Designing a minibinder against a Mycolicibacterium MxaD family protein

A phenylalanine, the only aromatic residue in the site, lies along a helix of this MxaD family protein from Mycolicibacterium. Leucine, isoleucine and valine side chains surround it, and arginines flank this greasy patch.

The target sequence, which may be one domain of the protein, is: MRLNDPVADIRRSRAIAADPQKIWDVLADFGAISSWADVIDHSCLLDHGAAGGTVGTSRRVQLGRTTLVERITDFDPPHTLAYDVEGLPPLVRRLHNSWTLRPIARGLTEVTLTSAVTVGSNPLQRIAERVFVRVSATRLDRLLACLARELEGHCV

The starting binder, an 88-residue design with three helices, is: DLDFYERLFELLFRLLRRAKNDTAEFIFSLLNEDIDFELSDELRRLRRRQRRDGDSGRDDERIRRIERIFDFRDSAFSEYLRARRARR

Folding the sequences together gives this model.
Amino acid sequence: MRLNDPVADIRRSRAIAADPQKIWDVLADFGAISSWADVIDHSCLLDHGAAGGTVGTSRRVQLGRTTLVERITDFDPPHTLAYDVEGLPPLVRRLHNSWTLRPIARGLTEVTLTSAVTVGSNPLQRIAERVFVRVSATRLDRLLACLARELEGHCV
Amino acid sequence: DLDFYERLFELLFRLLRRAKNDTAEFIFSLLNEDIDFELSDELRRLRRRQRRDGDSGRDDERIRRIERIFDFRDSAFSEYLRARRARR
């Protein structure tokens, strides 16, 4: 199970005041991410009727000038949702994102978002890795904050 | 921080003017996404505060720095496209 070791990864976590199933229902509505993640301009499901399962379901995500396609690789309710990003330059061998939910207490869940990139070997690889980690850390934190607002959203 | 964007765009601009560089293009695309969301939101917030509360030296300086980063990104992207056409 070690086919695509990431060259660089970044992991961010946040405790969210909700049970895992409630958080899962938001994440599992795969095409609707733009409804709660304000950094995403548009999203929609591209469901291609993959053979018999949720793995292989994809979504289109618009981030400013960038359009991404993300395809589910792991679907383990209510614990793990993971997907690969497609349409990246050939130099990017894989960009993989994973959400994991771990109950801390009733009504409190630790949500971890991990993003990992595999970049082909080249003189700028270490700079690319550093920038990926820096830019991704901000994005992951923002996504976690948006998710928390969606689930804790009855606020004063 | 704004220094992160300023330094990295300058490096990328230099590299991309000299030759095609797939890794520099990837790094450039990551930064563009970050700019389109992070700095645009901050610029909007600063300008809204300026209209509400009047000018502030600190806010004016920050606005100018952000606008220079956008200008630099747009200039670097234009130079990149010209360089690609010239190599055809």

All structures and outcomes here come from computer prediction, and none from an assay.

At the start, the binder's second helix makes most of the contacts. Its F26, I27, L30 and L31 cover target V92, I127, A128, V131 and F132, while its E33, E38 and D41 pair with target R139 and R142. From the first helix, binder F4, L8 and L15 reach target R134, V135, V131 and L124. Each trial changes the binder and is compared with the baseline, the best design so far.

Trial 1. Is L30F+E38F a neutral change for predicted binding?

Result: No, it is predicted to be detrimental. In the second helix, L30 rests against target F132, and E38 lies on target T138 and forms a salt bridge with R142. With both replaced, the binder has no reliable placement. A ring may crowd the greasy patch, and a charge pair is removed, but the two effects cannot be separated.

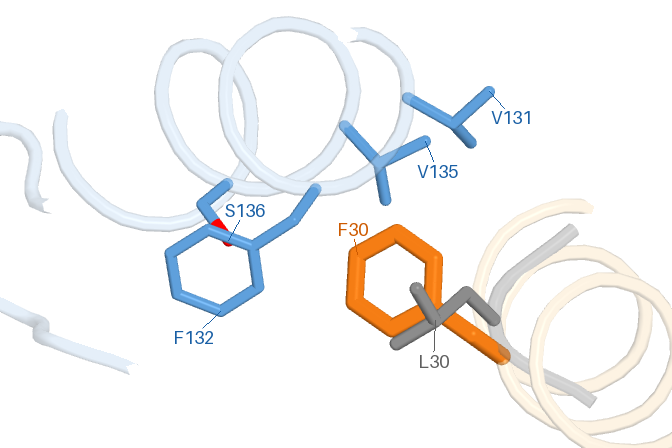
L30F, overlaid on the baseline pose near target V131, F132, V135 and S136, with the old side chain gray, the new one orange and target residues blue. Each close-up shows one of several predicted models, with close polar atoms joined by dashes; the text follows the consensus of the predictions, so the two can differ.

Trial 2. Is D34W likely to make the binder stickier in the model?

Result: No, it is predicted to be less sticky. D34, in the second helix, sits against target V135. Tryptophan might seem a good partner for valine, yet the modelled complex becomes uncertain. The large ring may simply not fit.

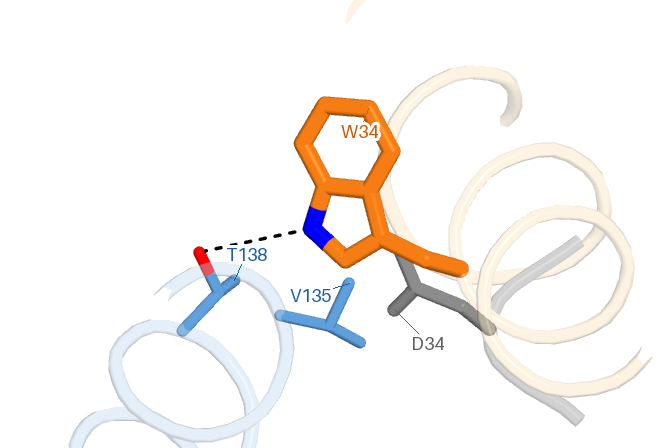
D34W beside target V135 and T138.

Trial 3. If the binder carried F4E+L11A, would its predicted binding get stronger?

Result: No, it is expected to weaken instead. In the first helix, F4 covers target R134 and V135, and L11 grazes target I127. The variant cannot be placed with confidence. Both changes remove hydrophobic bulk, which could cost target contact or loosen the binder's own fold.

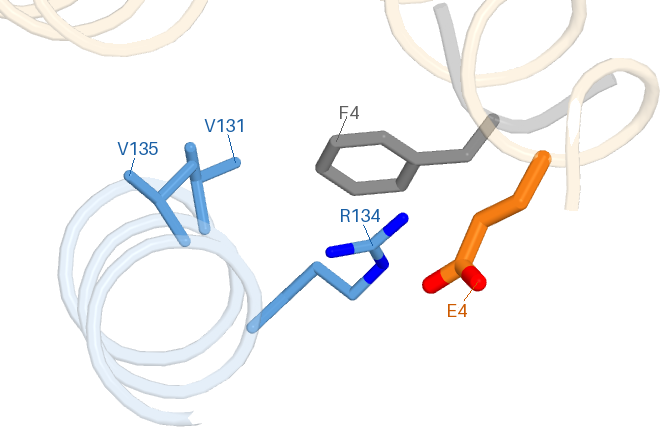
F4E beside target V131, R134 and V135.

Trial 4. Is E33G+F77E tolerated without loss of predicted affinity?

Result: Yes, and predicted affinity even improves. Binder E33 has a hydrogen bond to target T66 and a salt bridge with R139, whereas G33 only brushes target L63 and R139. In the third helix, F77 makes no lasting contact, but E77 forms a salt bridge with target R65. That pairing plausibly helps, especially since binder R73 puts a like charge near the same arginine, though neither change is tried alone. Both enter the baseline.

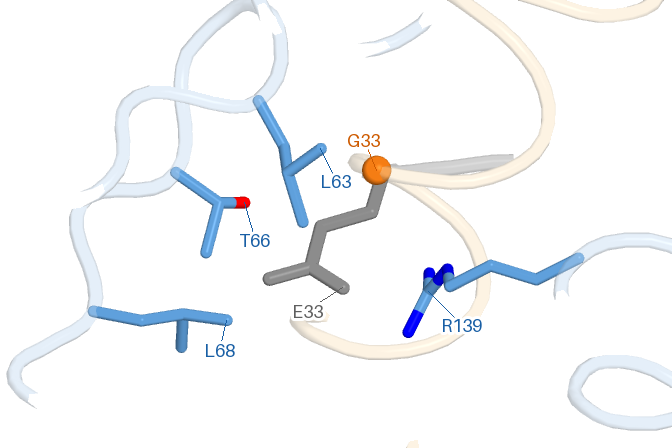
E33G among target L63, T66, L68 and R139.

Trial 5. Is L8I neutral as far as modelled binding goes?

Result: Yes, it is predicted to be neutral. Leucine and isoleucine at this first-helix position both lean on target V131, so the contact seems indifferent to where the side chain branches. The baseline keeps L8.

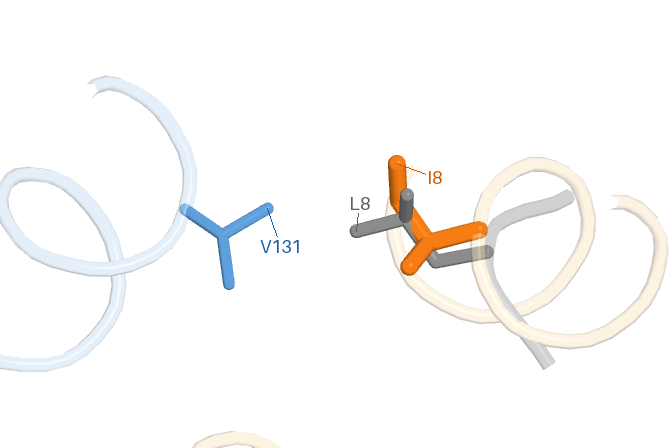
L8I beside target V131.

Trial 6. Is F4D predicted to make the binder stickier?

Result: No, it is predicted to be far less sticky. F4 lies against target R134, and with aspartate there the model finds no dependable arrangement. An acid near an arginine is no guarantee of a salt bridge. The ring probably supplies packing, against the target or within the binder, that a short charged group cannot.

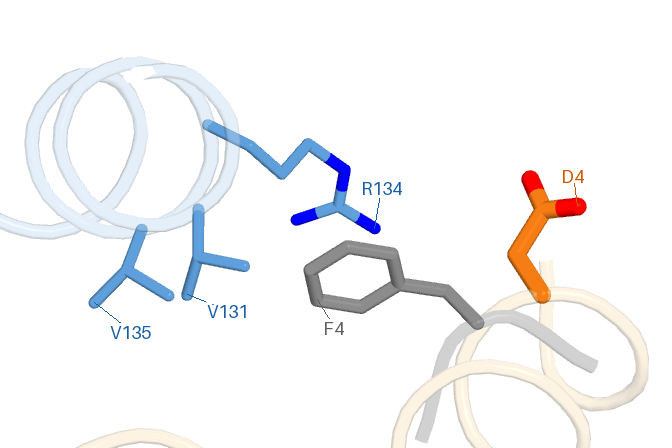
F4D, overlaid on the baseline pose near target V131, R134 and V135.

Trial 7. With L30R+E77D, would computed binding get stronger?

Result: No, it is predicted to weaken greatly. Binder L30 nestles against target V131 and F132, and E77 pairs with target R65. The variant's position is too uncertain to read contacts from. Burying arginine in a greasy patch is usually costly, making L30R the likelier cause, although this trial also shortens the acid.

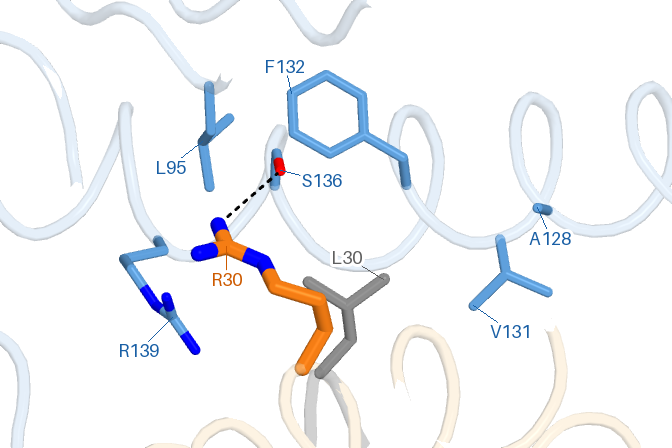
L30R among target L95, A128, V131, F132, S136 and R139.

Trial 8. Is N32Q tolerated without loss of modelled affinity?

Result: No, predicted affinity is lost. N32, in the second helix, just reaches target R65, while the longer glutamine holds no stable contact. So faint a contact does not explain the decline. The baseline keeps N32.

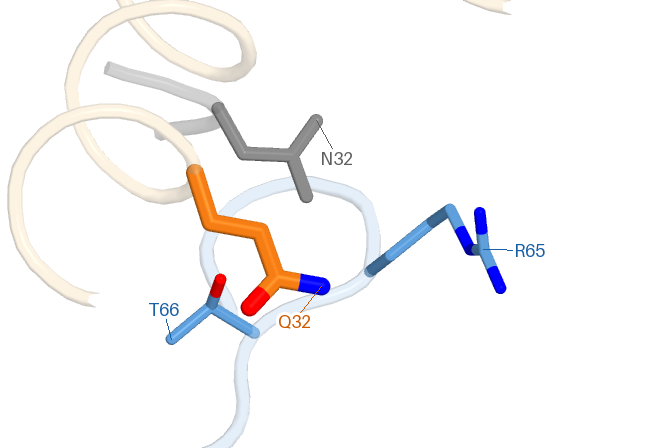
N32Q near target R65 and T66.

Trial 9. Is E38S a neutral change in the prediction?

Result: Yes, binding is expected to stay about the same. In this baseline, binder E38 rests on target T138 without its starting salt bridge to R142. Serine only skims T138, suggesting that this packing contributes little. The change is not kept.

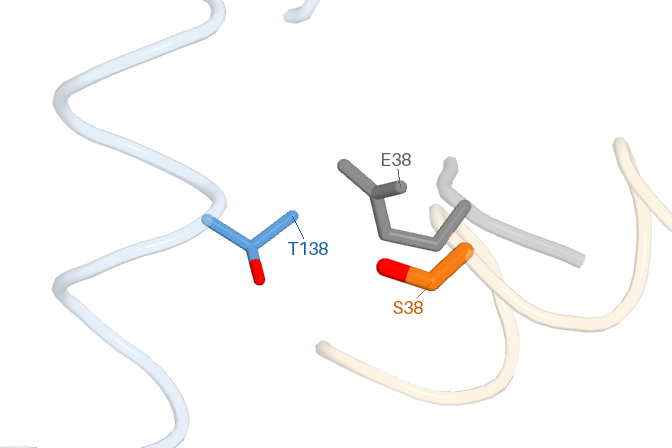
E38S beside target T138.

Trial 10. Is Y5L likely to make the modelled binder stickier?

Result: No, it is predicted to be less sticky. In the first helix, Y5 hardly meets target R134. Leucine makes fuller contact there, while binder E38 comes off target T138. Since E38S gives up much of that packing harmlessly, the contacts leave this outcome unexplained.

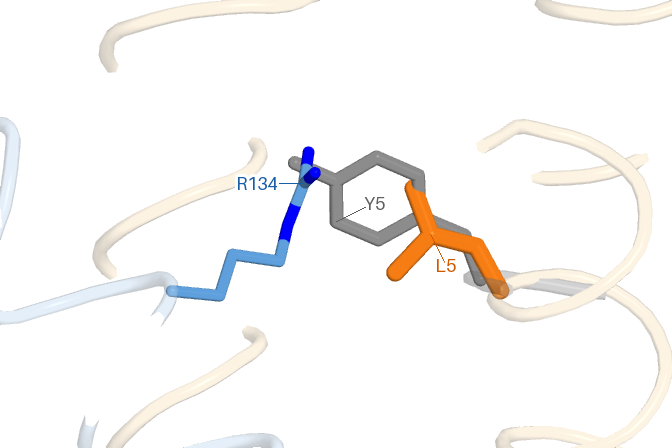
Y5L beside target R134, with the old binder overlaid on the new pose.

Trial 11. If the binder carried E77L, would its predicted binding get stronger?

Result: No, it is expected to become much weaker. Leucine cannot reproduce the salt bridge between binder E77 and target R65, and the complex no longer settles into a trustworthy pose. This single change supports the inference that negative charge matters here.

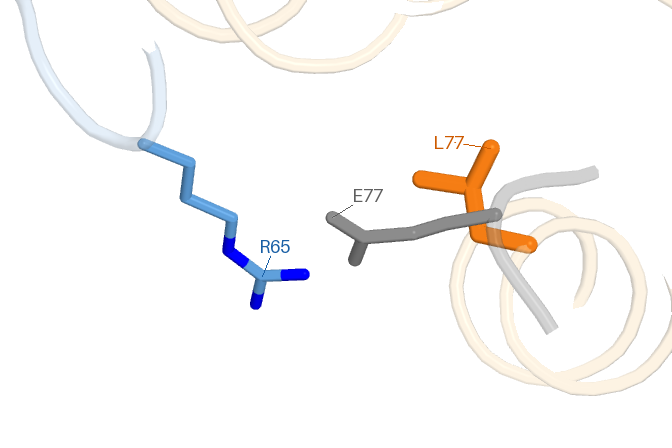
E77L, overlaid on the baseline pose near target R65.

Trial 12. Is N21Q+E38D tolerated without loss of computed affinity?

Result: No, predicted affinity falls. Binder N21, in a loop, brushes target L124, but Q21 does not stay in touch, and D38 only grazes target T138. Elsewhere, binder E25 gains target P89, and F26 gains V119 and A128. Binder T23, I27 and L31 lose target L91, A128 and V131, respectively. The second helix may be seated less well, though neither change can be singled out.

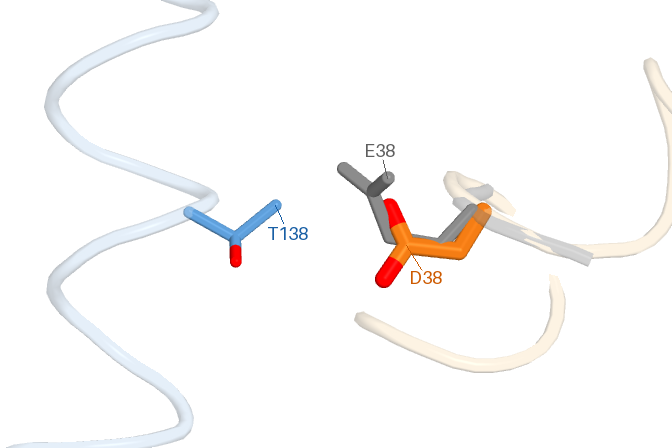
E38D beside target T138.

Trial 13. Is D1E+F4L neutral for modelled binding?

Result: No, it is predicted to be strongly detrimental. Binder D1, at the chain's tip, skims target R134, and F4 lies against it. Neither replacement keeps a consistent contact. Binder F26 and F37 gain target A128 and L63, respectively, without making up the loss. Together with F4D, this suggests that position 4 prefers its ring, although D1E may contribute.

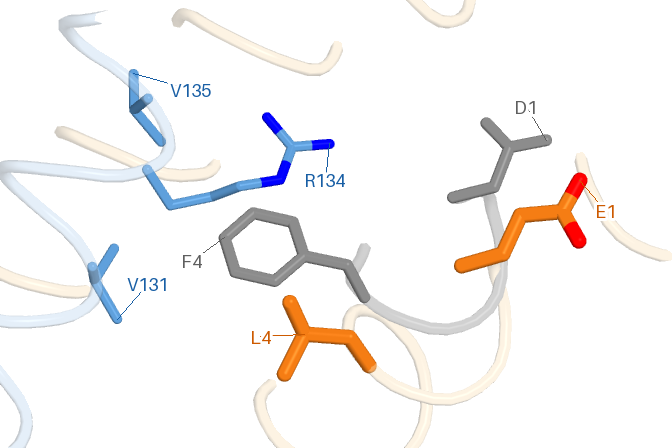
F4L and D1E near target V131, R134 and V135.

Trial 14. Is Y5Q+D36Q predicted to make the binder stickier?

Result: No, it is predicted to be much less sticky. Binder Y5 lightly contacts target R134, and D36, in the second helix, sits at the edge of target G64 and R65. The variant has no convincing placement. Losing an aromatic ring or an acid near R65 could each be responsible.

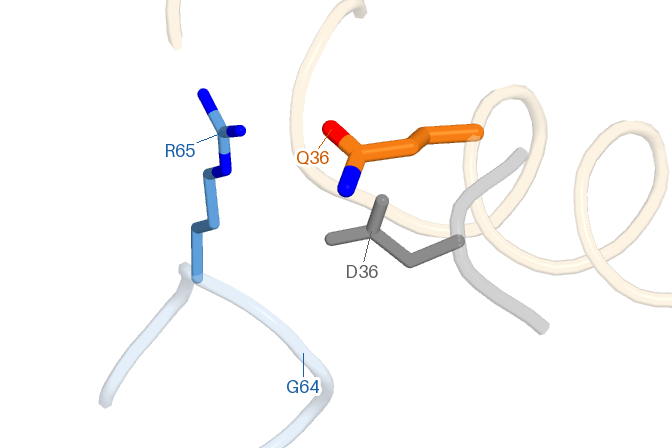
D36Q, overlaid on the baseline pose near target G64 and R65.

Trial 15. With F26Y+F37S, would modelled binding get stronger?

Result: No, predicted binding stays about the same. Binder F26 rests on target V92, and tyrosine extends this to L91 and A128. Binder F37 covers target D38, V39 and R142, whereas serine hydrogen bonds to the V39 backbone. Binder E25 and S29 gain target P89, and L30 gains V135, but T23 loses L91 and I27 loses A128 and V131. Gains and losses may cancel, and neither change is kept.

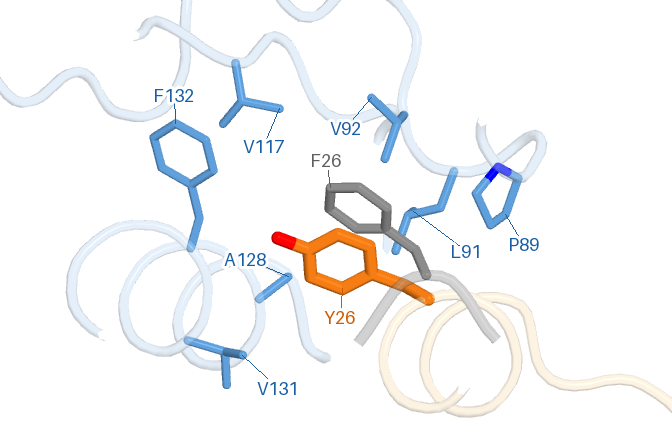
F26Y among target P89, L91, V92, V117, A128, V131 and F132.

Trial 16. Is N32V tolerated without loss of predicted affinity?

Result: Yes, and predicted affinity improves greatly. Binder N32 is in faint contact with target R65, while valine has no persistent target contact. The differences appear elsewhere: binder T23 gains target Q125, I27 gains L124, and the G33 backbone hydrogen bonds to R139. Binder F4 leaves target R134, E38 leaves T138, and T23 loses its hydrogen bond to N122. Glutamine also lacks contact yet fares worse, so valine's compact, nonpolar shape may act indirectly, by reseating the helix. N32V joins the baseline.

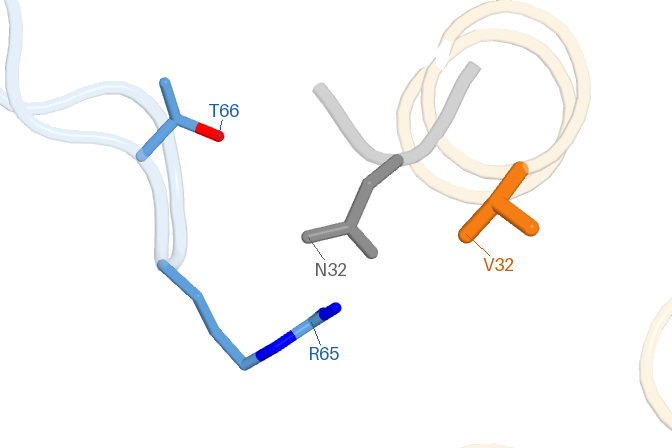
N32V near target R65 and T66.

Trial 17. Is R64A neutral as far as predicted binding goes?

Result: Yes, it is predicted to be neutral. Neither side chain at this third-helix position engages the target. Binder R45 comes close to the like charge of target R142, with no evident cost. The baseline keeps R64.

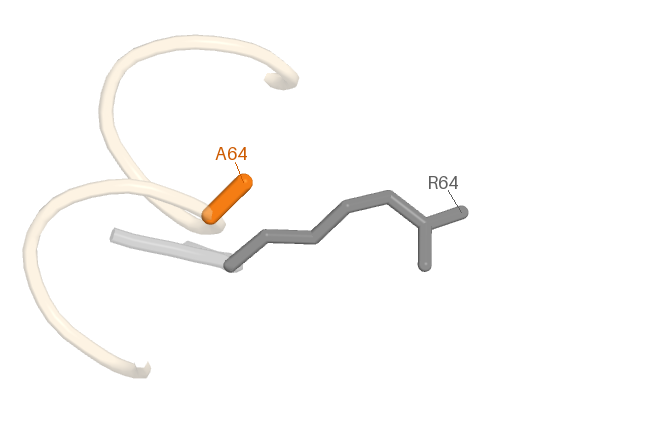
R64A, with no target residue close enough to be drawn.

Trial 18. Is E77D likely to make the binder stickier in the model?

Result: No, predicted binding is essentially unchanged. Both acids lie against target R65 and form a salt bridge with it, so charge appears to matter more than length. This also points toward L30R as the trouble in trial 7, though the baseline differs. E77 stays.

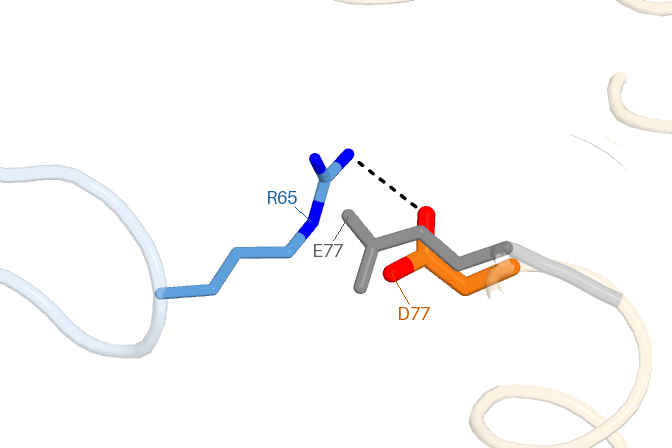
E77D beside target R65.

The best design overall carries N32V+E33G+F77E. It is predicted to bind far better than the start, and its interface is modelled with confidence.

Its sequence is: DLDFYERLFELLFRLLRRAKNDTAEFIFSLLVGDIDFELSDELRRLRRRQRRDGDSGRDDERIRRIERIFDFRDSAESEYLRARRARR

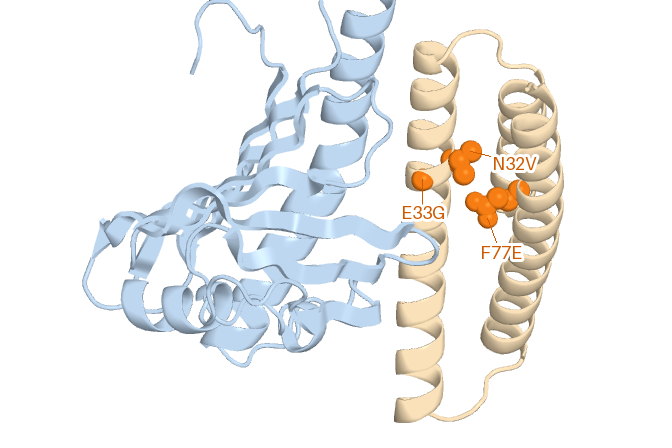
The whole final complex, with the target pale blue, the binder pale orange and side chains that differ from the start as orange spheres.

What does this target want from a binder? The predictions favor a helix that lays nonpolar side chains along the greasy patch. Binder I27, L30 and L31 cover target L124, I127, A128, V131 and F132, with T23 on L124 and Q125 and F26 on L91 and V92. Further along, binder F37 spans target V39, T138, R139 and R142, although the pair F26Y+F37S is tolerated.

Around the patch, the predictions favor acids facing the arginines. Binder position 77 takes glutamate or aspartate opposite target R65, which D36 also pairs with, and binder D41 pairs with target R142. They also favor valine at binder position 32, apparently for an indirect effect, and accept glycine at 33, whose backbone meets target R139.

The models argue against leucine at binder position 77, tryptophan at 34, glutamine at 32 and, less directly, arginine or extra bulk at 30. They also favor keeping binder F4 and Y5, since every variant replacing either fares worse, even though neither is among the final design's main contacts.